# Reading the interface of a minibinder against ACYPI000676

The target was the ACYPI000676 protein from the aphid tribe Macrosiphini, or possibly one domain of it.

Target sequence: MKNWVDQIPFDQIIIKLDLPDTFNSWFIITELHLWMIFVRLMNEGTQGTMIRNFIMEALWNDVEFRSKKLATVSADVRHRQIKELSDQLRGALVGYDEGWLSNDMVLASMVWRRIFNKECNDPEKIELVVKYIRKQMSILQLQTFDSLFTKKDVKWIKFV

The starting design was a helical minibinder of 82 residues: SEEEFRRYQDYLSDIYSFTHSEVEKSGRLTEEFERELWRFQMRVLSAWTVEQLREARRSLREILARRGISVEEVEERYRRAQ

Folding the sequences together gives this model.
């Protein structure tokens, strides 16, 4: 997990999009970037499937570690919250895939729902994310499988 | 099917929570046992196919068997508690 997410521009995204600096903002930003990696893995057959599973396991380890540090709740509540995050993640992956396979308006709708919780009235912020996704995805497509997944040298661009 | 996958994933996640609670209440939840149960849940949450969910359940069977616990009995108790 750490190697694939080390250079994600979390602070730039949070500041530019006026997101709260919370665990949830970290999770939805991570989720977006993992989705882009999964798109890049789409045609990598069995190796792609294995790497997706490994990335997901690493994610849930990180989530569990972070949730324990915030442990003001019982184990029961924590387990339910993590399960809910997993359901939200799977829904988000479907929504982002639908946007990616359709057009920028469908993708923008997903960004609005998932990143902004349907509460953004600034279309420029939504457009900024869609442009970032397009640019980032083209860079991921240019990187070799070996560079991305053997060396784990993902080139995350700045969020501007 | 996607619905079959989701139902089975939800079920195994419920089994994780139930097992964790039952073992904790009985005073048998060591740090090592808890880590192994979490590894099971992690596999459930990370699965993409029903076969991967079946593999996760097999690992739970092994985790519980090392402690003299039958996964089938845990599942039966879970169903009765519903």
């Amino acid at each position: 997990m750490k190697n694939w997410v080390d250079q994600i521009p979390f602070d730039q995204i949070i500041i530019k999009l006026d997101l709260p600096d919370t665990f949830n903002s970290w999770f939805i930003i991570t989720e977006l970037h993992l989705w882009m990696i999964f798109v890049r893995l789409m045609n990598e057959g069995t190796q792609g499937t294995m790497i997706r599973n490994f990335i997901m396991e690493a994610l849930w380890n990180d989530v569990e570690f972070r949730s324990k540090k915030l442990a003001t709740v019982s184990a029961d509540v924590r387990h339910r919250q993590i399960k809910e995050l997993s359901d939200q993640l799977r829904g988000a992956l479907v929504g982002y895939d639908e946007g990616w396979l359709s057009n920028d308006m469908v993708l923008a709708s997903m960004v609005w729902r998932r990143i902004f919780n349907k509460e953004c009235n600034d279309p420029e912020k939504i457009e900024l994310v869609v442009k970032y996704i397009r640019k980032q995805m083209s860079i991921l497509q240019l990187q070799t499988f070996d560079s991305l997944f053997t060396k784990k040298d993902v080139k995350w661009i700045k969020f501007v | 099917s996607e619905e079959e996958f989701r139902r089975y994933q939800d079920y195994l996640s419920d089994i994780y929570s139930f097992t964790h609670s039952e073992v904790e209440k009985s005073g048998r939840l060591t740090e090592e046992f808890e880590r192994e149960l979490w590894r099971f849940q992690m596999r459930v949450l990370s699965a993409w196919t029903v076969e991967q969910l079946r593999e996760a359940r097999r690992s739970l069977r092994e985790i519980l068997a090392r402690r003299g616990i039958s996964v089938e009995e845990v599942e039966e108790r879970y169903r009765r508690a519903q």

The site lay on target helices, with nonpolar Met56, Trp60, Ile82 and Leu93 set among polar and charged residues such as Glu57, His79, Lys83, Asp87 and Arg90. The binder met it through its first two helices and the following loop. All structures here were predicted, and every binding outcome was computed from them rather than measured. Each variant was made from, and compared with, the best design so far, called the reference.

## 1. D10E

With D10E, the binder ranked alongside the reference in predicted binding. In the binder's first helix, Asp10 had formed a salt bridge with target Lys83 while sitting near the like charge of target Asp87. The longer glutamate only grazed Lys83, so a lost attraction and a relieved repulsion may have cancelled. The swap was not kept.

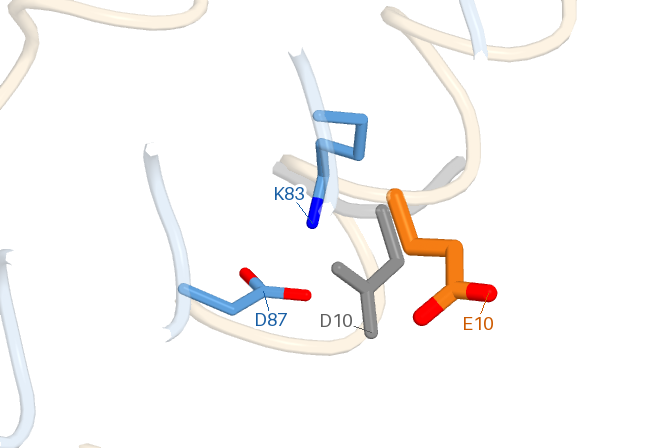
D10E beside target Lys83 and Asp87, with the old side chain gray, the new one orange and target residues blue. Each close-up shows one of several predicted models, with close polar atoms joined by dashes; the description keeps to bonds found in a majority of the models.

## 2. Q52T

The Q52T variant looked like a wash in the predictions. Binder Gln52, in the third helix, had only brushed target Thr49 and Asn53, and the shorter threonine made no lasting contact. Binder Leu45 also lost its backbone hydrogen bond to target Arg90, and binder Trp48 left target Met56, at no evident cost. The reference stood.

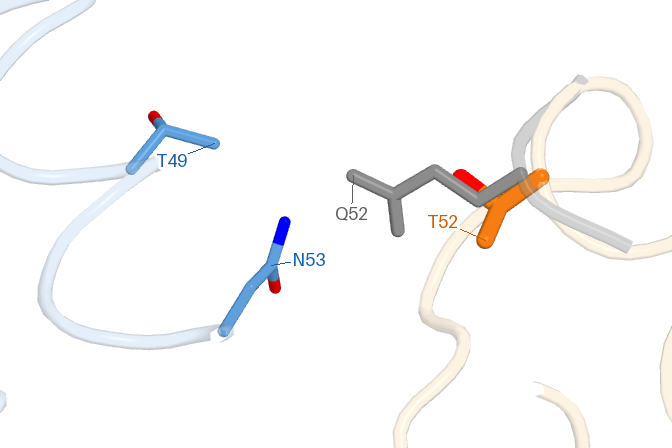
Q52T with target Thr49 and Asn53.

## 3. Q9E + S46T

With Q9E + S46T, affinity was predicted to increase. Binder Gln9, in the first helix, had scarcely reached target Lys83 and Arg90, whereas glutamate formed salt bridges with both, despite nearby target Asp87. In the second helix, binder Thr46 retained serine's packing against target Met56 and Glu57 and added Asn53, though without the hydrogen bond to the Glu57 backbone.

The backbone of binder Val44 gained a hydrogen bond to Arg90, while binder Trp48 let go of Asn53 and Met56. Charge pairing, the extra methyl group or both may have helped. This variant became the reference.

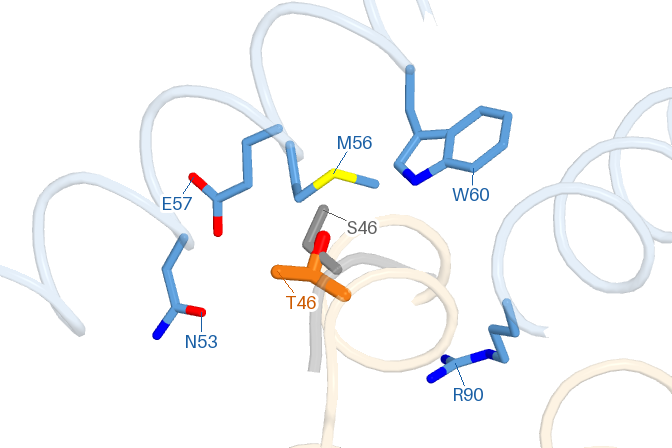
S46T with target Asn53, Met56, Glu57, Trp60 and Arg90.

## 4. D10Q + L45I

Following D10Q + L45I, the binder was expected to bind far more weakly. Binder Gln10 made a hydrogen bond to target Lys83 in place of the salt bridge. Binder Ile45, in the second helix, preserved leucine's contacts with target Trp60 and Arg90 and added Ser86, but neighbouring Thr46 lost its packing on target Glu57. Branching close to the backbone may fit poorly here, although these modest changes hardly explained so large a drop. Both swaps were discarded.

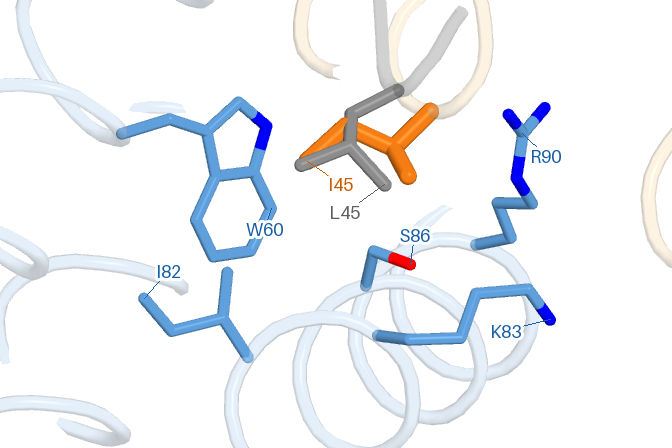
L45I with target Trp60, Ile82, Lys83, Ser86 and Arg90.

## 5. M42D + Q52E

For M42D + Q52E, the computed change in binding was an increase. Binder Met42, in the second helix, had rested against target Glu57 and Asn61; aspartate stayed against Glu57 and hydrogen-bonded to Asn61. Binder Glu52 turned a glancing contact with target Asn53 into a hydrogen bond. Carboxylates readily accept hydrogen bonds from asparagine, so either swap could have contributed. The pair was carried forward.

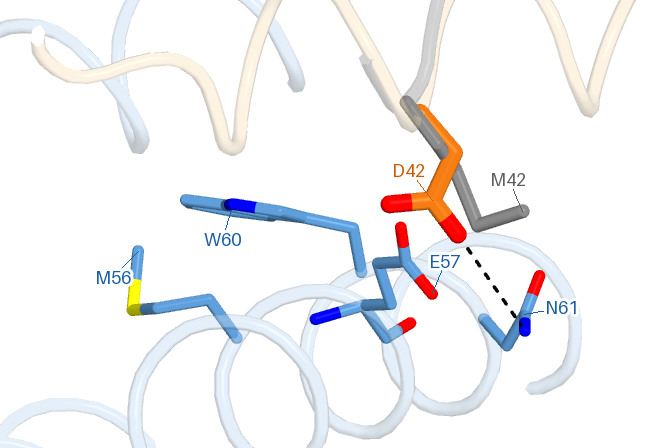
M42D with target Met56, Glu57, Trp60 and Asn61.

## 6. W38R + T46S

With W38R + T46S, predicted binding ranked far below the reference. Binder Trp38, in the second helix, had spread its ring across target Trp60, Glu64 and Ile82 and hydrogen-bonded to Asn61. Arginine held on to the polar partners but lost both nonpolar ones. Binder Ser46 gave up target Asn53, binder Asp42 lost its bond to Asn61, and a salt bridge from binder Glu34 to target Lys68 disappeared. Losing the ring's packing was a plausible cause, but it was not isolated. Neither swap was kept.

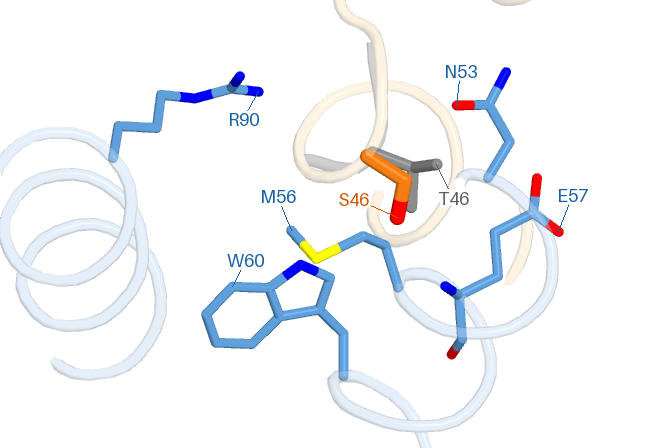
T46S with target Asn53, Met56, Glu57, Trp60 and Arg90.

## 7. F5D

The F5D variant looked like a step backward in modelled binding. Binder Phe5, early in the first helix, had lain against target Arg90, whose flat, charged end suits an aromatic ring. Aspartate found no stable partner despite its complementary charge. Arg90 also lost its bond to the backbone of binder Val44 and ended up near the like charge of binder Arg6. Phe5 stayed.

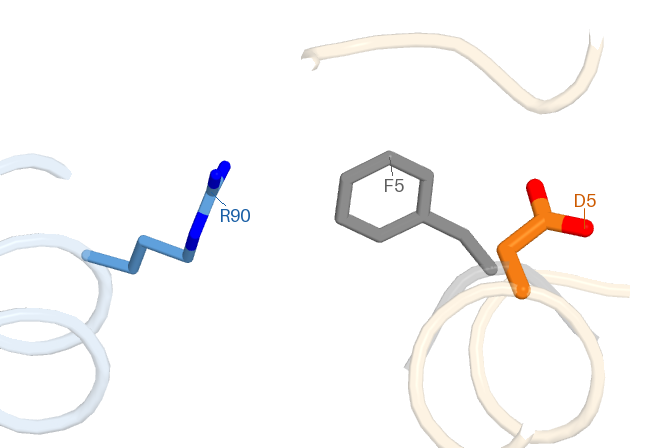
F5D with target Arg90.

## 8. S13T + R43Q

With S13T + R43Q, affinity was predicted to fall sharply. Binder Thr13, in the first helix, packed against target Lys83 as serine had. Binder Arg43, in the second, had only skimmed target Glu57, and glutamine made no persistent contact. Elsewhere, binder His20 and Leu45 came away from target His79 and Ser86, respectively. The contacts did not account for the size of the loss, and the pair was dropped.

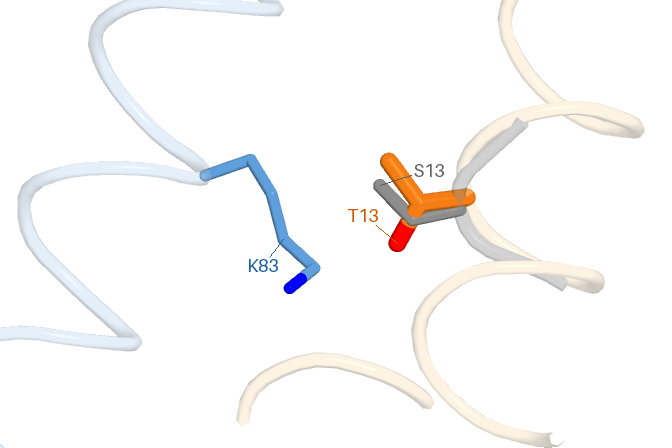
S13T with target Lys83.

## 9. E9R + E34M

Following E9R + E34M, modelled binding was much weaker. Two salt bridges vanished, from binder Glu9 to target Arg90 and from binder Glu34, in the second helix, to target Lys68. Arg9 found no regular partner, while Met34 lay against target His79. Binder Phe5 and Val44 also lost Arg90, suggesting that the binder had shifted on the site. The reference was unchanged.

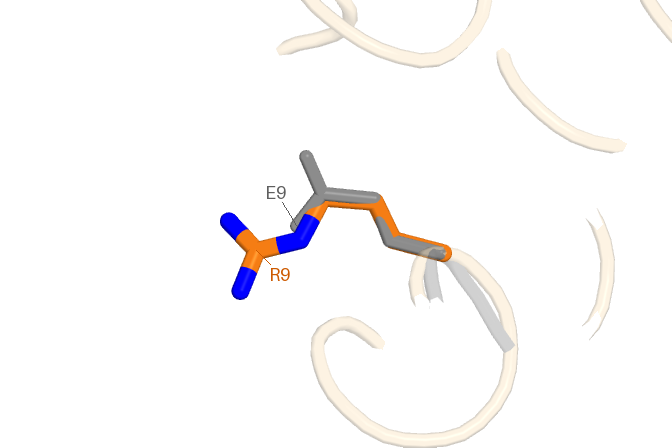
E9R, with the old binder laid onto the new pose and no target residue close enough to draw.

## 10. Y16F

For Y16F, the computed change in binding was a large decrease. Binder Tyr16, in the first helix, had both packed against target His79 and hydrogen-bonded to it. Phenylalanine, lacking the hydroxyl, kept only the packing. Binder Trp38 gained a hydrogen bond to target Glu64, but binder Glu34 and Asp42 lost their bonds to target Lys68 and Asn61. The hydroxyl probably helped position the binder, and Tyr16 was retained.

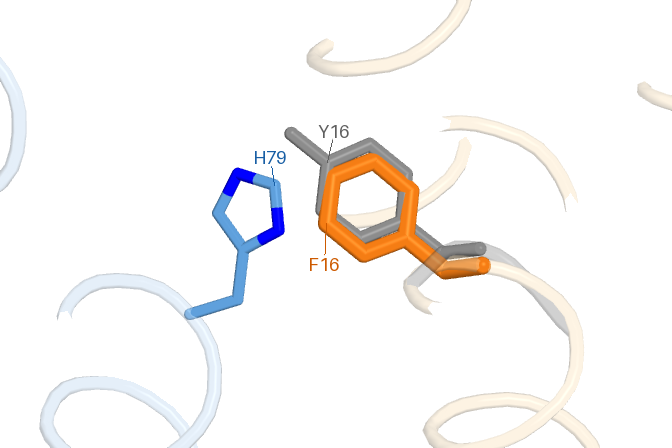
Y16F with target His79.

## 11. Q41W

With Q41W, the binder ranked above the reference in predicted binding. Binder Gln41, in the second helix, had made no consistent contact, whereas tryptophan reached target His79, Ile82 and Lys83. The large ring apparently filled unused space, outweighing the loss of binder Glu34's bridge to target Lys68 and binder Leu45's packing on target Ser86. This variant became the reference.

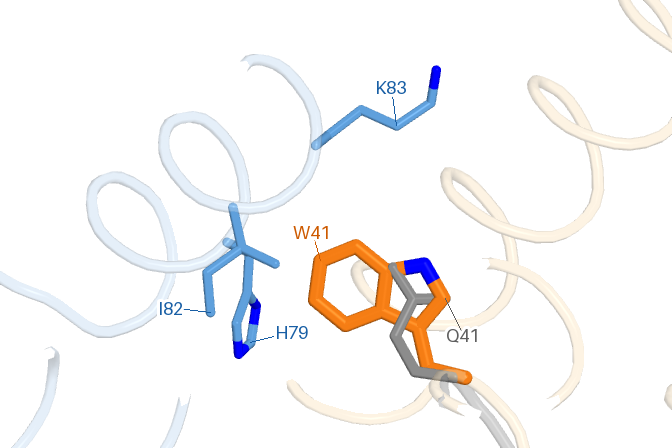
Q41W with target His79, Ile82 and Lys83.

## 12. D10I + L45V

The D10I + L45V variant looked like a large step backward in the predictions. The binder could not be placed reliably, so no new contacts could be read. Isoleucine cannot reproduce binder Asp10's salt bridge with target Lys83, and valine is shorter than the leucine that had met target Trp60. A β-branched residue at binder position 45 again accompanied a large loss, but again together with a swap at position 10. Neither was kept.

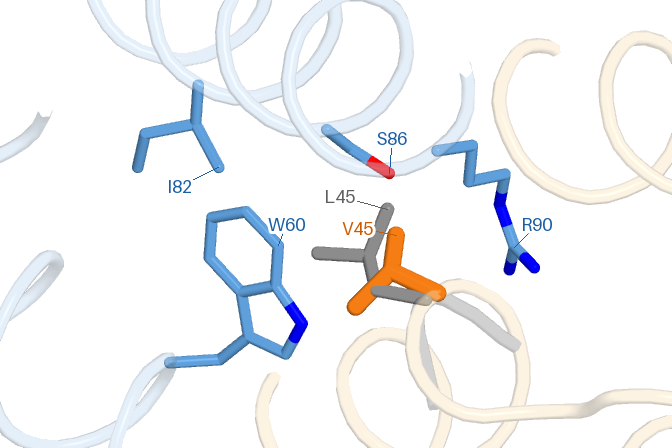
L45V laid onto the earlier design's pose, with target Trp60, Ile82, Ser86 and Arg90.

## 13. E9R

With E9R alone, affinity was expected to decrease. In this reference, binder Glu9 bridged to target Lys83. Arginine instead paired with target Asp87 and hydrogen-bonded to Ser86, but brought positive charge close to target Lys83 and Arg90. That repulsion, along with the lost bond from binder Val44 to Arg90, may have outweighed the gains. Glu9 stayed.

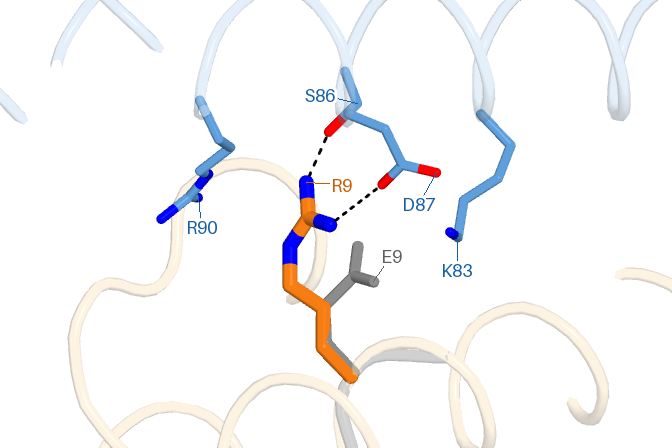
E9R with target Lys83, Ser86, Asp87 and Arg90.

## 14. D42T

For D42T, computed binding showed essentially no change. Binder Asp42 by now only packed against target Glu57. Threonine leaned on target Trp60 instead, and binder Trp38 gained a hydrogen bond to target Glu64. A negative charge seemed unnecessary here, but the swap was not adopted.

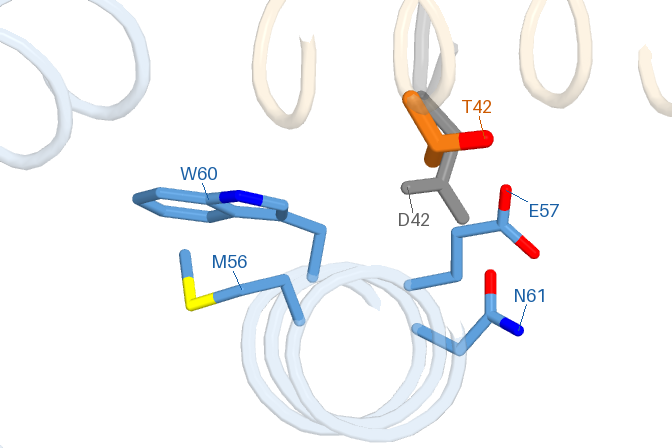
D42T with target Met56, Glu57, Trp60 and Asn61.

## 15. E9Q + W38L

With E9Q + W38L, predicted binding ranked below the reference. Binder Gln9 traded the salt bridge with target Lys83 for a hydrogen bond and packing. Binder Leu38 touched target Glu64 but no longer Trp60, Asn61 or Ile82. Binder Trp41, Val44 and Trp48 also shed contacts, while binder Ser17 gained target Asp76 and His79. The missing charge, the missing ring or both could have been responsible, and the pair was set aside.

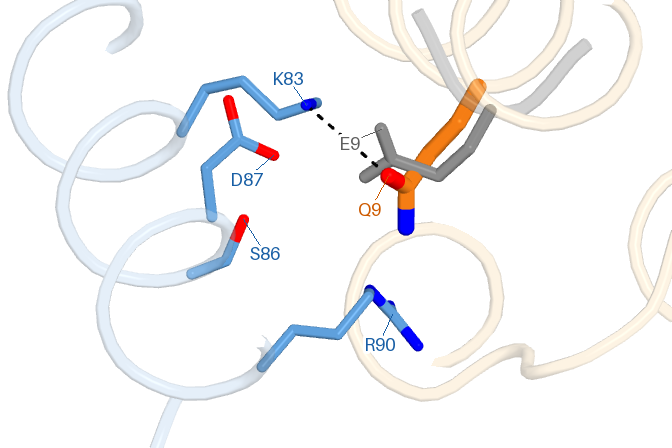
E9Q with target Lys83, Ser86, Asp87 and Arg90.

## 16. E9Y + W38Y

The E9Y + W38Y variant looked about even with the reference in modelled binding. Binder Tyr9 replaced the salt bridge with packing against target Lys83 and Arg90 and hydrogen bonds to Ser86 and Asp87. Binder Tyr38 lost target Asn61 and Ile82, but still covered Trp60 and Glu64 and bonded to the Trp60 backbone. Rings bearing hydroxyls may have substituted adequately at both positions, or one swap may have offset the other. The reference stood.

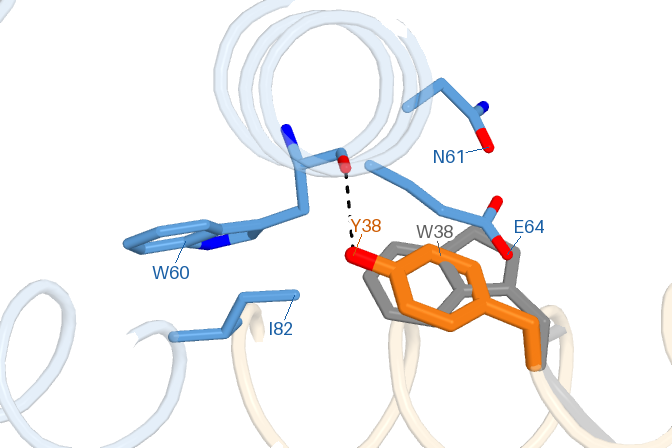
W38Y with target Trp60, Asn61, Glu64 and Ile82.

## The final design and what the target wants

The best design was variant 11, carrying Q9E + Q41W + M42D + S46T + Q52E. Its interface was confidently modelled, and its predicted binding ranked far above that of the start.

Final sequence: SEEEFRRYEDYLSDIYSFTHSEVEKSGRLTEEFERELWRFWDRVLTAWTVEELREARRSLREILARRGISVEEVEERYRRAQ

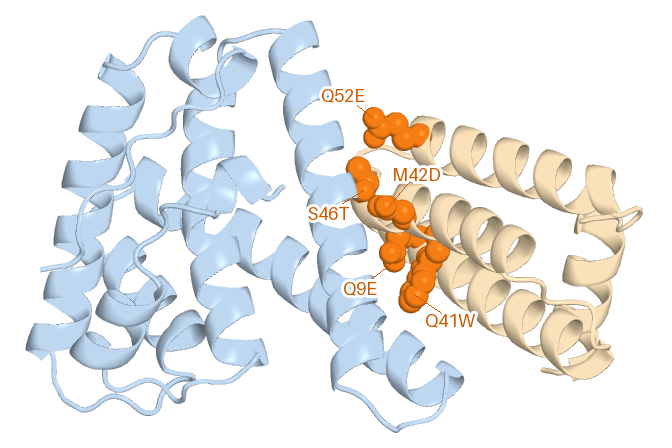
The final complex, with the target pale blue, the binder pale orange and side chains that differ from the start as orange spheres.

The predictions favored large aromatics at binder positions 38 and 41, covering target Trp60, His79 and Ile82. They also favored a hydrogen-bonding tyrosine at binder position 16 for target His79, and phenylalanine at 5 for target Arg90, which the binder's backbone held at 44, 45 and 47. Acids at binder positions 9 and 10 suited target Lys83, although tyrosine at 9 was tolerated alongside Tyr38. Binder Thr46 and Glu52 met target Asn53, each having arrived in a favorable pair, and position 42 accepted aspartate or threonine.

The predictions disfavored arginine at binder position 9, aspartate at 5 and removal of the Tyr16 hydroxyl. On evidence from paired swaps only, they also argued against nonaromatic residues at 38, β-branching at 45 combined with loss of the acid at 10, and S13T + R43Q.